This site poses a problem of mixed chemistry: hydrocarbon side chains that favor burial lie among acidic groups that need water or a polar partner. The target is a DUF397 domain-containing protein from Streptomyces, and the binder is a 65-residue helical miniprotein. All structures and binding outcomes here come from computer models, not measurements.

Target sequence: MAAAKTTTTAKSAEAKATATEFEFKGATFVIPAPLDLSDDVLDVIEDGGGERAIARAIVGQEQWATYKGLRCTIGEFNDFLDLVSEAAGFGDAGN

Starting binder, the first running best: NAERSRLRMIPILAAIARALIARGLPPDTVKKIIKRLLTLMSASKGVPEETRKEIRRYAKRYLGQ

In silico complex, binder last:
């Protein structure tokens, strides 16, 4: 089984290495492929951090500062989270 | 809204778990993510059946369930 998964990676490795971009309120955000995420994301998950803490760790400190500069409402934060979730999760489920 | 938050977190955590599993990365980290996924799934009503099956497969393999 592991070898068969490894055998399919030649094509999957090209797709899995791709970051996903989206625009939100005029700024561009880049969500890395899962294995390119900072391992701070794992720390947050293991510490029981909520959705906001996980999203912050996923985008990283620089992009989070950009997001905070947009001065979003709570409703706009939910829209941002939808985009982050789509970018972070859809690479495996949507194709 | 707590349900929406759970439904957003599940795909994120599943994608991370799936990638760690494919690379054979440390089972302790994978187990913690799967435990978190089980908790989120059990509290949620809107999780797609395909996602539920995937999470249950991981739980059986990594947690002995």
């Amino acid at each position: 089984m592991a070898a068969a998964k490894t055998t399919t990676t030649a094509k999957s490795a090209e797709a899995k290495a791709t970051a996903t971009e989206f625009e939100f309120k005029g700024a561009t955000f880049v969500i890395p492929a899962p294995l390119d995420l900072s391992d701070d994301v794992l720390d947050v998950i293991e510490d029981g951090g909520g959705e906001r803490a996980i999203a912050r760790a996923i985008v990283g400190q620089e992009q989070w500062a950009t997001y905070k500069g947009l001065r979003c409402t709570i409703g706009e934060f939910n829209d941002f989270l939808d985009l982050v979730s789509e970018a972070a999760g859809f690479g495996d489920a949507g194709n | 809204n707590a349900e929406r938050s759970r439904l957003r977190m599940i795909p994120i955590l599943a994608a991370i778990a799936r990638a760690l599993i494919a690379r054979g990365l440390p089972p302790d980290t994978v187990k913690k993510i799967i435990k978190r996924l089980l908790t989120l799934m059990s509290a949620s009503k809107g999780v797609p059946e395909e996602t539920r099956k995937e999470i249950r497969r991981y739980a059986k393999r990594y947690l002995g369930q």

Every edit is made in the binder, and each mutant is built on the running best.

## Mutant 1

Problem: What is the expected binding outcome of asparagine in place of Ser5 and methionine in place of Ile16?

Solution: Predicted binding is far weaker than that of the running best, which stays. In the first helix, Ser5 hydrogen-bonds to target Glu51 and Ile16 rests against target Leu37. The mutant has no reliable modelled pose, so its contacts are unknown, and either edit could be responsible.

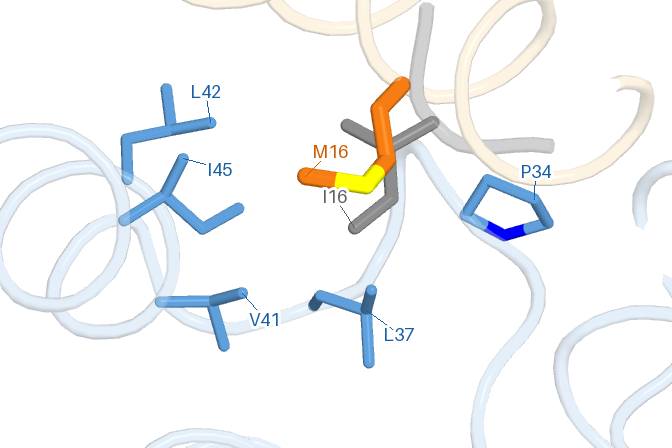
Methionine (orange) in place of Ile16 (gray), overlaid on the earlier pose, with target residues including Leu37 in blue. Dashes in these pictures mark polar contacts in a single prediction; the description keeps to bonds found in a majority of the models.

## Mutant 2

Problem: Is complex formation favored by aspartate in place of Met9 and leucine in place of Ala15?

Solution: It is predicted to be strongly disfavored, and both edits are dropped. Met9 lies against target Glu51, while Ala15 only grazes the target. No convincing complex emerges. Aspartate may repel the glutamate, or leucine may crowd the interface.

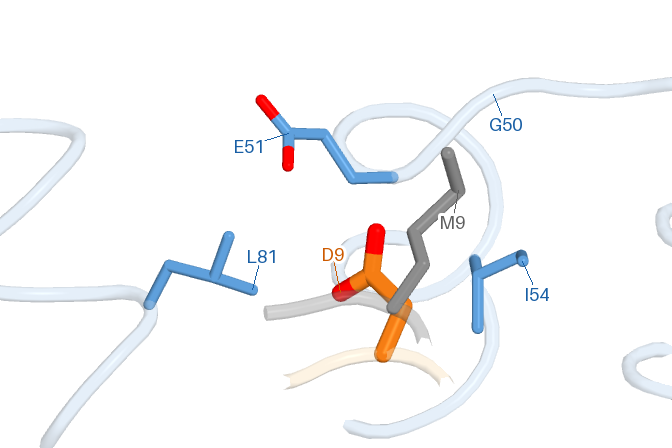
Aspartate in place of Met9, with target Glu51 and Ile54.

## Mutant 3

Problem: Would tyrosine in place of Arg8, phenylalanine in place of Pro11 and serine in place of Arg36 change binding?

Solution: Yes, predicted binding is much weaker, and none is kept. Arg8 forms salt bridges with target Glu51 and Asp82, Arg36 in the second helix hydrogen-bonds to the backbone of target Ile45 and Gly49, and Pro11 makes little contact. Losing both long, charged donors plausibly explains why no dependable pose is found.

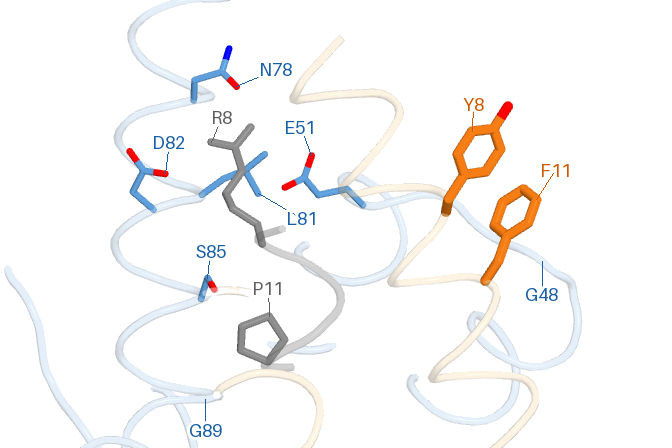
Tyrosine in place of Arg8 and phenylalanine in place of Pro11, overlaid on the earlier pose, with target Glu51, Asp82 and Ser85.

## Mutant 4

Problem: Do valine in place of Ile10 and glutamine in place of Ile16 make a better binder?

Solution: Yes, by prediction, and this becomes the running best. Position 10 has no lasting target contact either way. Where Ile16 touches target Leu37, Gln16 lies against target Pro34 and Leu42 and hydrogen-bonds to the Pro34 backbone. Binder Thr29 also gains a hydrogen bond to target Glu46. Glutamine may suit this spot by offering both a hydrocarbon stem and a polar tip, though it is not tested alone.

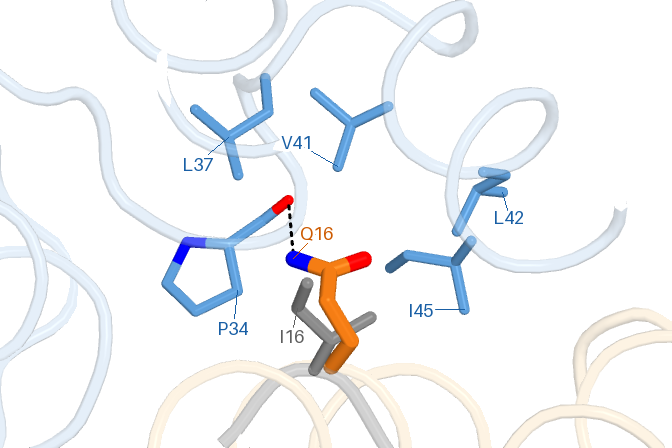
Glutamine in place of Ile16, with target Pro34, Leu37 and Leu42.

## Mutant 5

Problem: With leucine in place of Pro11 and lysine in place of Leu37, is the binder expected to hold on as well as before?

Solution: No, its predicted hold is far weaker, so the running best stands. Pro11 touches target Phe90, while binder Leu37 has no persistent target contact. The mutant cannot be placed reliably. Lysine might disturb the binder's own packing, but the edits are not separated here.

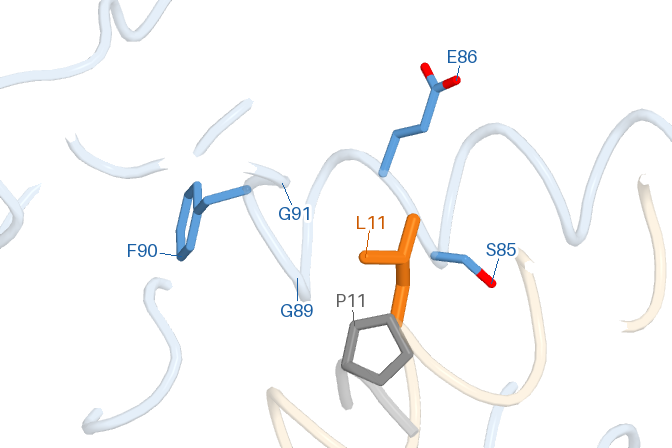
Leucine in place of Pro11, with target Ser85, Gly89 and Phe90.

## Mutant 6

Problem: Is weaker binding expected with isoleucine in place of Ala19, valine in place of Leu25 and asparagine in place of Thr29?

Solution: Yes, much weaker binding is predicted, and all are discarded. Ala19 sits against target Pro34 and Leu35, loop residue Leu25 brushes that leucine, and Thr29 engages target Leu42 and Glu46. The new pose is unresolved. Isoleucine may be too bulky, and asparagine lacks threonine's methyl group for packing.

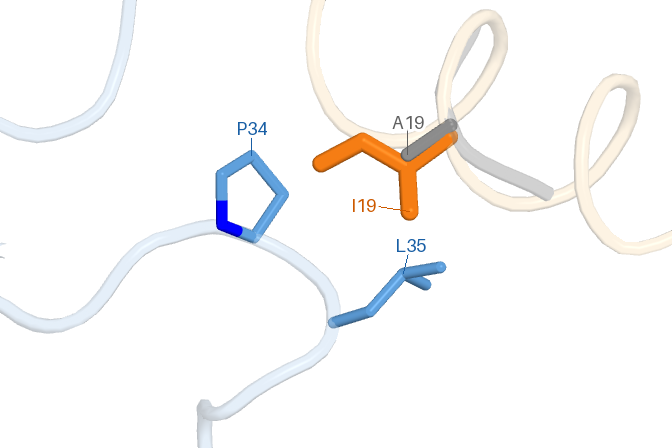
Isoleucine in place of Ala19, overlaid on the earlier pose, with target Pro34 and Leu35.

## Mutant 7

Problem: What outcome is expected from lysine in place of Leu37 and isoleucine in place of Met41?

Solution: Binding is predicted to be severely impaired, and neither edit is kept. Neither original residue consistently touches the target, so contacts do not explain the lack of a credible pose. Lys37, shared with mutant 5, again raises the possibility of a disturbed fold.

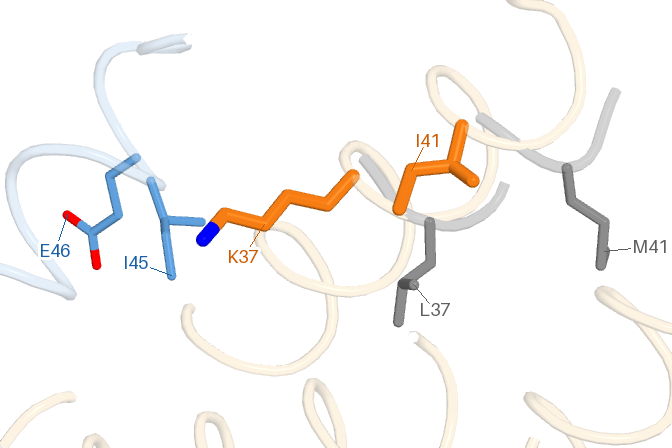
Lysine in place of Leu37 and isoleucine in place of Met41, overlaid on the earlier pose, with target Ile45 and Glu46.

## Mutant 8

Problem: Do leucine in place of Ile12 and phenylalanine in place of Lys32 favor the complex?

Solution: They are predicted to disfavor it heavily, and both are dropped. Ile12 nestles against target Ile58 and Ser85, and Lys32 forms a salt bridge with target Glu46. No firm pose results. Phenylalanine cannot pair charges, and leucine's different branching may fit poorly.

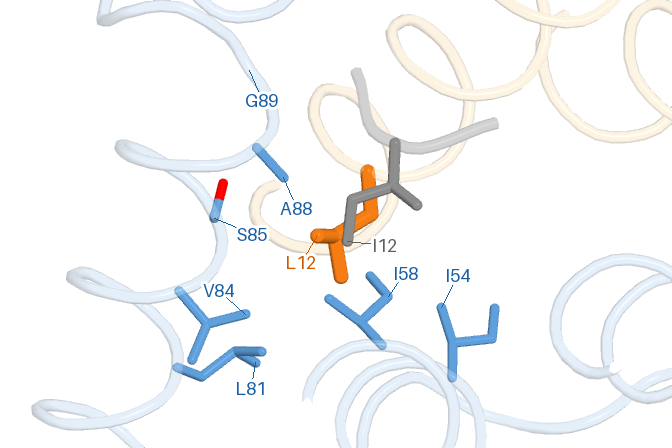
Leucine in place of Ile12, with target Ile58 and Ser85.

## Mutant 9

Problem: Would lysine in place of Ser5 and serine in place of Gln16 make any difference to binding?

Solution: Yes, computed binding is far weaker, leaving the running best unchanged. The original residues hydrogen-bond to target Glu51 and the Pro34 backbone, respectively, and the mutant has no trustworthy pose. Serine may be too short to replace glutamine. Lysine's charge suits Glu51, but its length may not.

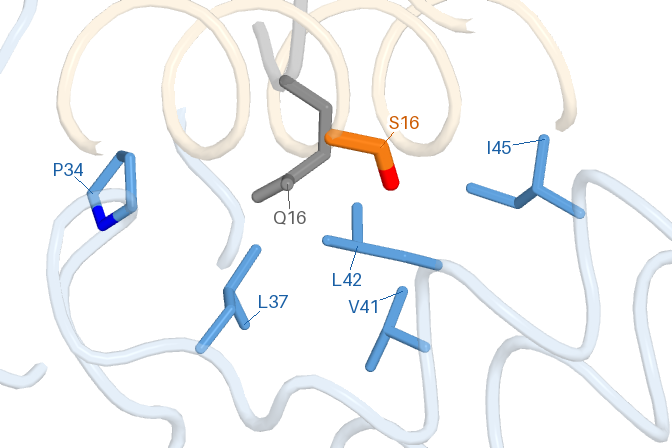
Serine in place of Gln16, with target Pro34 and Leu42.

## Mutant 10

Problem: Do serine in place of Asn1, leucine in place of Pro11 and valine in place of Ile21 improve the binder?

Solution: Yes, predicted binding improves, and all three carry forward. Positions 1 and 21 make no regular target contact. Leu11 only skims target Ser85, Gly89 and Phe90, whereas proline rests on Phe90. Binder Arg18 gains contact with target Ala15, while Arg8 loses its packing against target Asn78 and a backbone hydrogen bond with Ser85. These contacts do not clearly explain the gain, though removing proline may steady the helix. Leu11 is evidently tolerated here, casting more suspicion on Lys37 in mutant 5.

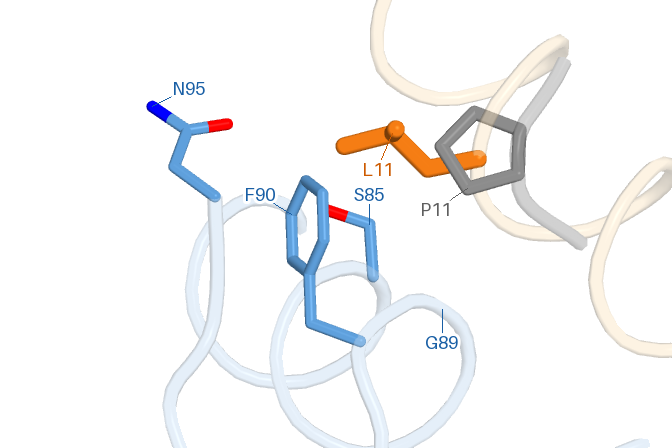
Leucine in place of Pro11, with target Ser85, Gly89 and Phe90.

## Mutant 11

Problem: Is the binder expected to hold on as well with histidine in place of Arg8, phenylalanine in place of Leu13 and leucine in place of Arg36?

Solution: No, it is predicted to hold far less well, and none is retained. Both hydrogen-bonding arginines go, along with Leu13, which rests on target Ile45. The pose is uncertain. Histidine, shorter and mostly neutral, probably cannot bridge target Glu51 and Asp82, and leucine's side chain donates no hydrogen bonds.

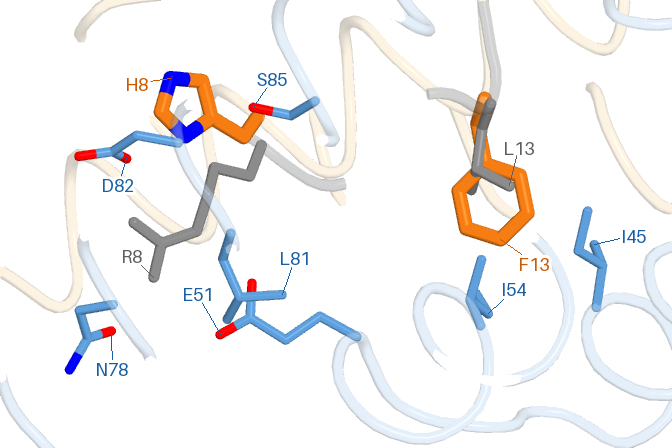
Histidine in place of Arg8 and phenylalanine in place of Leu13, overlaid on the earlier pose, with target Ile45, Glu51 and Asp82.

## Mutant 12

Problem: Would weaker binding be predicted for asparagine in place of Arg8 and aspartate in place of Ile33?

Solution: Yes, far weaker binding is expected, so the running best remains. Asparagine cannot form Arg8's salt bridges, and aspartate puts charge where Ile33 lightly touches target Leu42 and Ile45. Either could explain the absence of a settled pose.

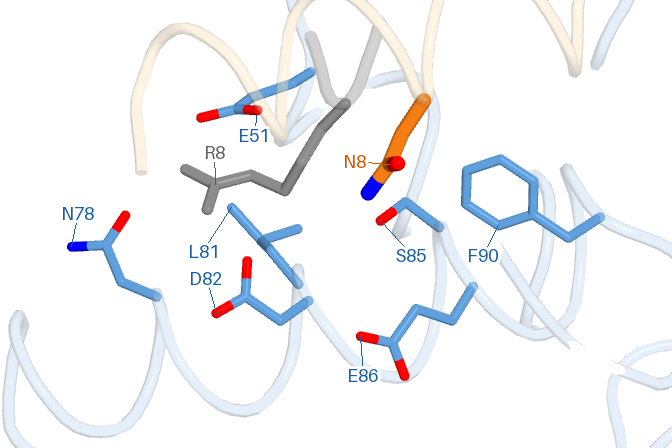
Asparagine in place of Arg8, overlaid on the earlier pose, with target Glu51, Asn78 and Asp82.

## Mutant 13

Problem: What is expected of proline in place of Leu20 and alanine in place of Thr51?

Solution: A large loss of binding is predicted, and both are set aside. Leu20 grazes target Leu35 and Leu42, while Thr51, in the third helix, has no sustained target contact. No reliable complex is modelled. Proline lacks a backbone amide hydrogen and may break the first helix.

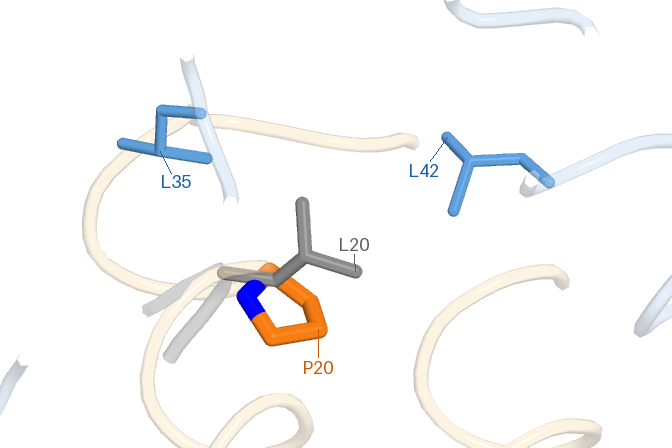
Proline in place of Leu20, overlaid on the earlier pose, with target Leu35 and Leu42.

## Mutant 14

Problem: Is the complex favored by alanine in place of Arg6, proline in place of Leu20 and glutamate in place of Asp28?

Solution: It is computed to be strongly disfavored, and none carries forward. Arg6 and Asp28 lack stable target contacts. The pose is again undetermined, making Pro20, shared with mutant 13, the likeliest cause.

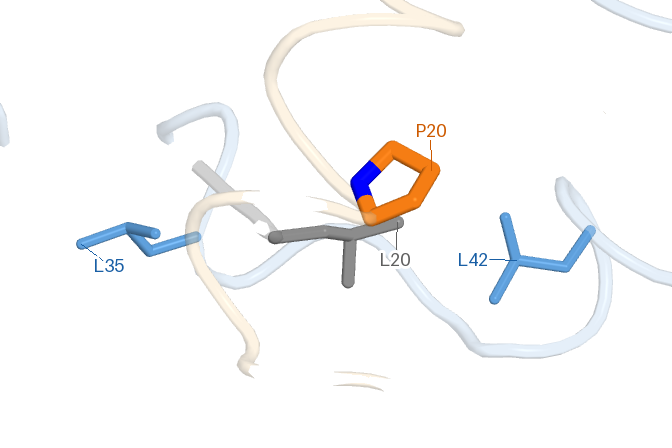
Proline in place of Leu20, with target Leu35 and Leu42.

## Mutant 15

Problem: Would arginine in place of both Lys31 and Lys53 alter binding?

Solution: Yes, predicted binding is much weaker, and the running best stays. Neither position steadily contacts the target before or after, yet the pose shifts. Binder Gln16 and Ile33 gain contact with target Ile45, but Ile12 leaves target Ile58, and the hydrogen bonds from Arg8 to target Asn78 and Gln16 to target Pro34 disappear. Why such conservative edits move the binder is unclear.

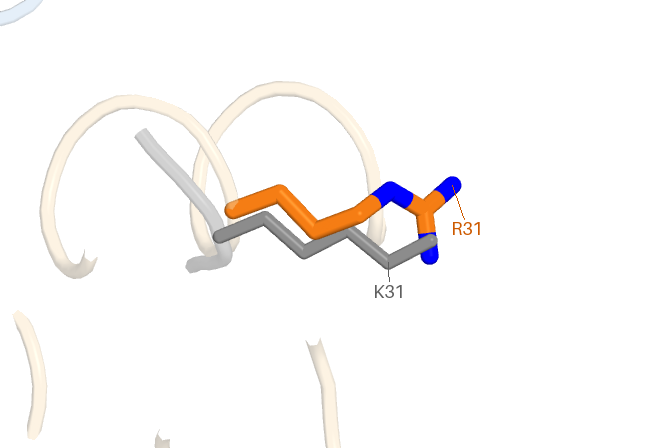
Arginine in place of Lys31, with no target residue close enough to draw.

## Mutant 16

Problem: Do methionine in place of Pro26 and arginine in place of Lys31 make a better binder?

Solution: Yes, the prediction is better, and both are kept. Loop residue Pro26 has no consistent target contact, but Met26 reaches target Leu42, and binder Thr29 gains packing against target Glu46. Arg31 still makes no lasting contact. Methionine's flexible, nonpolar chain plausibly extends the hydrophobic interface, though it is not tested alone.

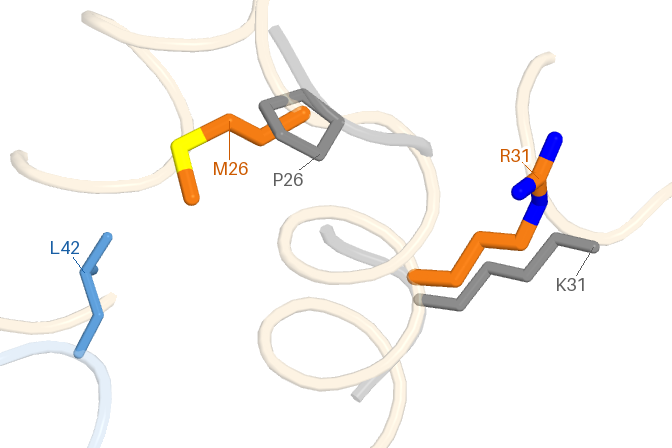
Methionine in place of Pro26 and arginine in place of Lys31, with target Leu42.

## The overall best

Mutant 16 is the overall best, with a confidently modelled interface and far better predicted binding than the start. It carries Ser1, Val10, Leu11, Gln16, Val21, Met26 and Arg31.

Final sequence: SAERSRLRMVLILAAQARALVARGLMPDTVRKIIKRLLTLMSASKGVPEETRKEIRRYAKRYLGQ

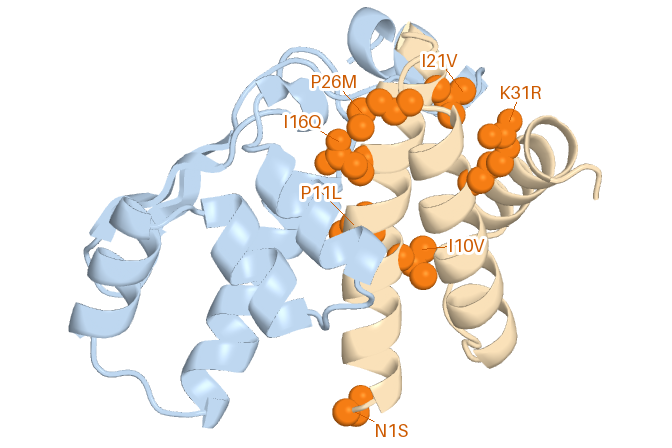
The final complex, with the target pale blue, the binder pale orange and side chains differing from the start as orange spheres.

## What this target wants

The predictions favor positive charges facing the target's acids: binder Arg8 between Glu51 and Asp82, Arg4 at Asp82, and Lys32 at Glu46. They also favor hydrogen-bond donors of suitable reach, with binder Ser5 at target Glu51, Thr29 at Glu46, Gln16 at the Pro34 backbone, and Arg36 at the Ile45 and Gly49 backbone.

Nonpolar side chains fill the rest. Binder Met9, Leu11, Ile12 and Leu13 meet target Ile54, Phe90, Ile58 and Ile45, respectively. The binder's small Ala19, with Leu20 and Leu25, covers target Leu35, while Met26 reaches target Leu42.

The predictions discourage replacing Arg8 or Arg36, putting proline at position 20, and introducing charge at hydrophobic positions 9, 33 or 37. Because every mutant combines edits, these preferences for individual positions remain inferences.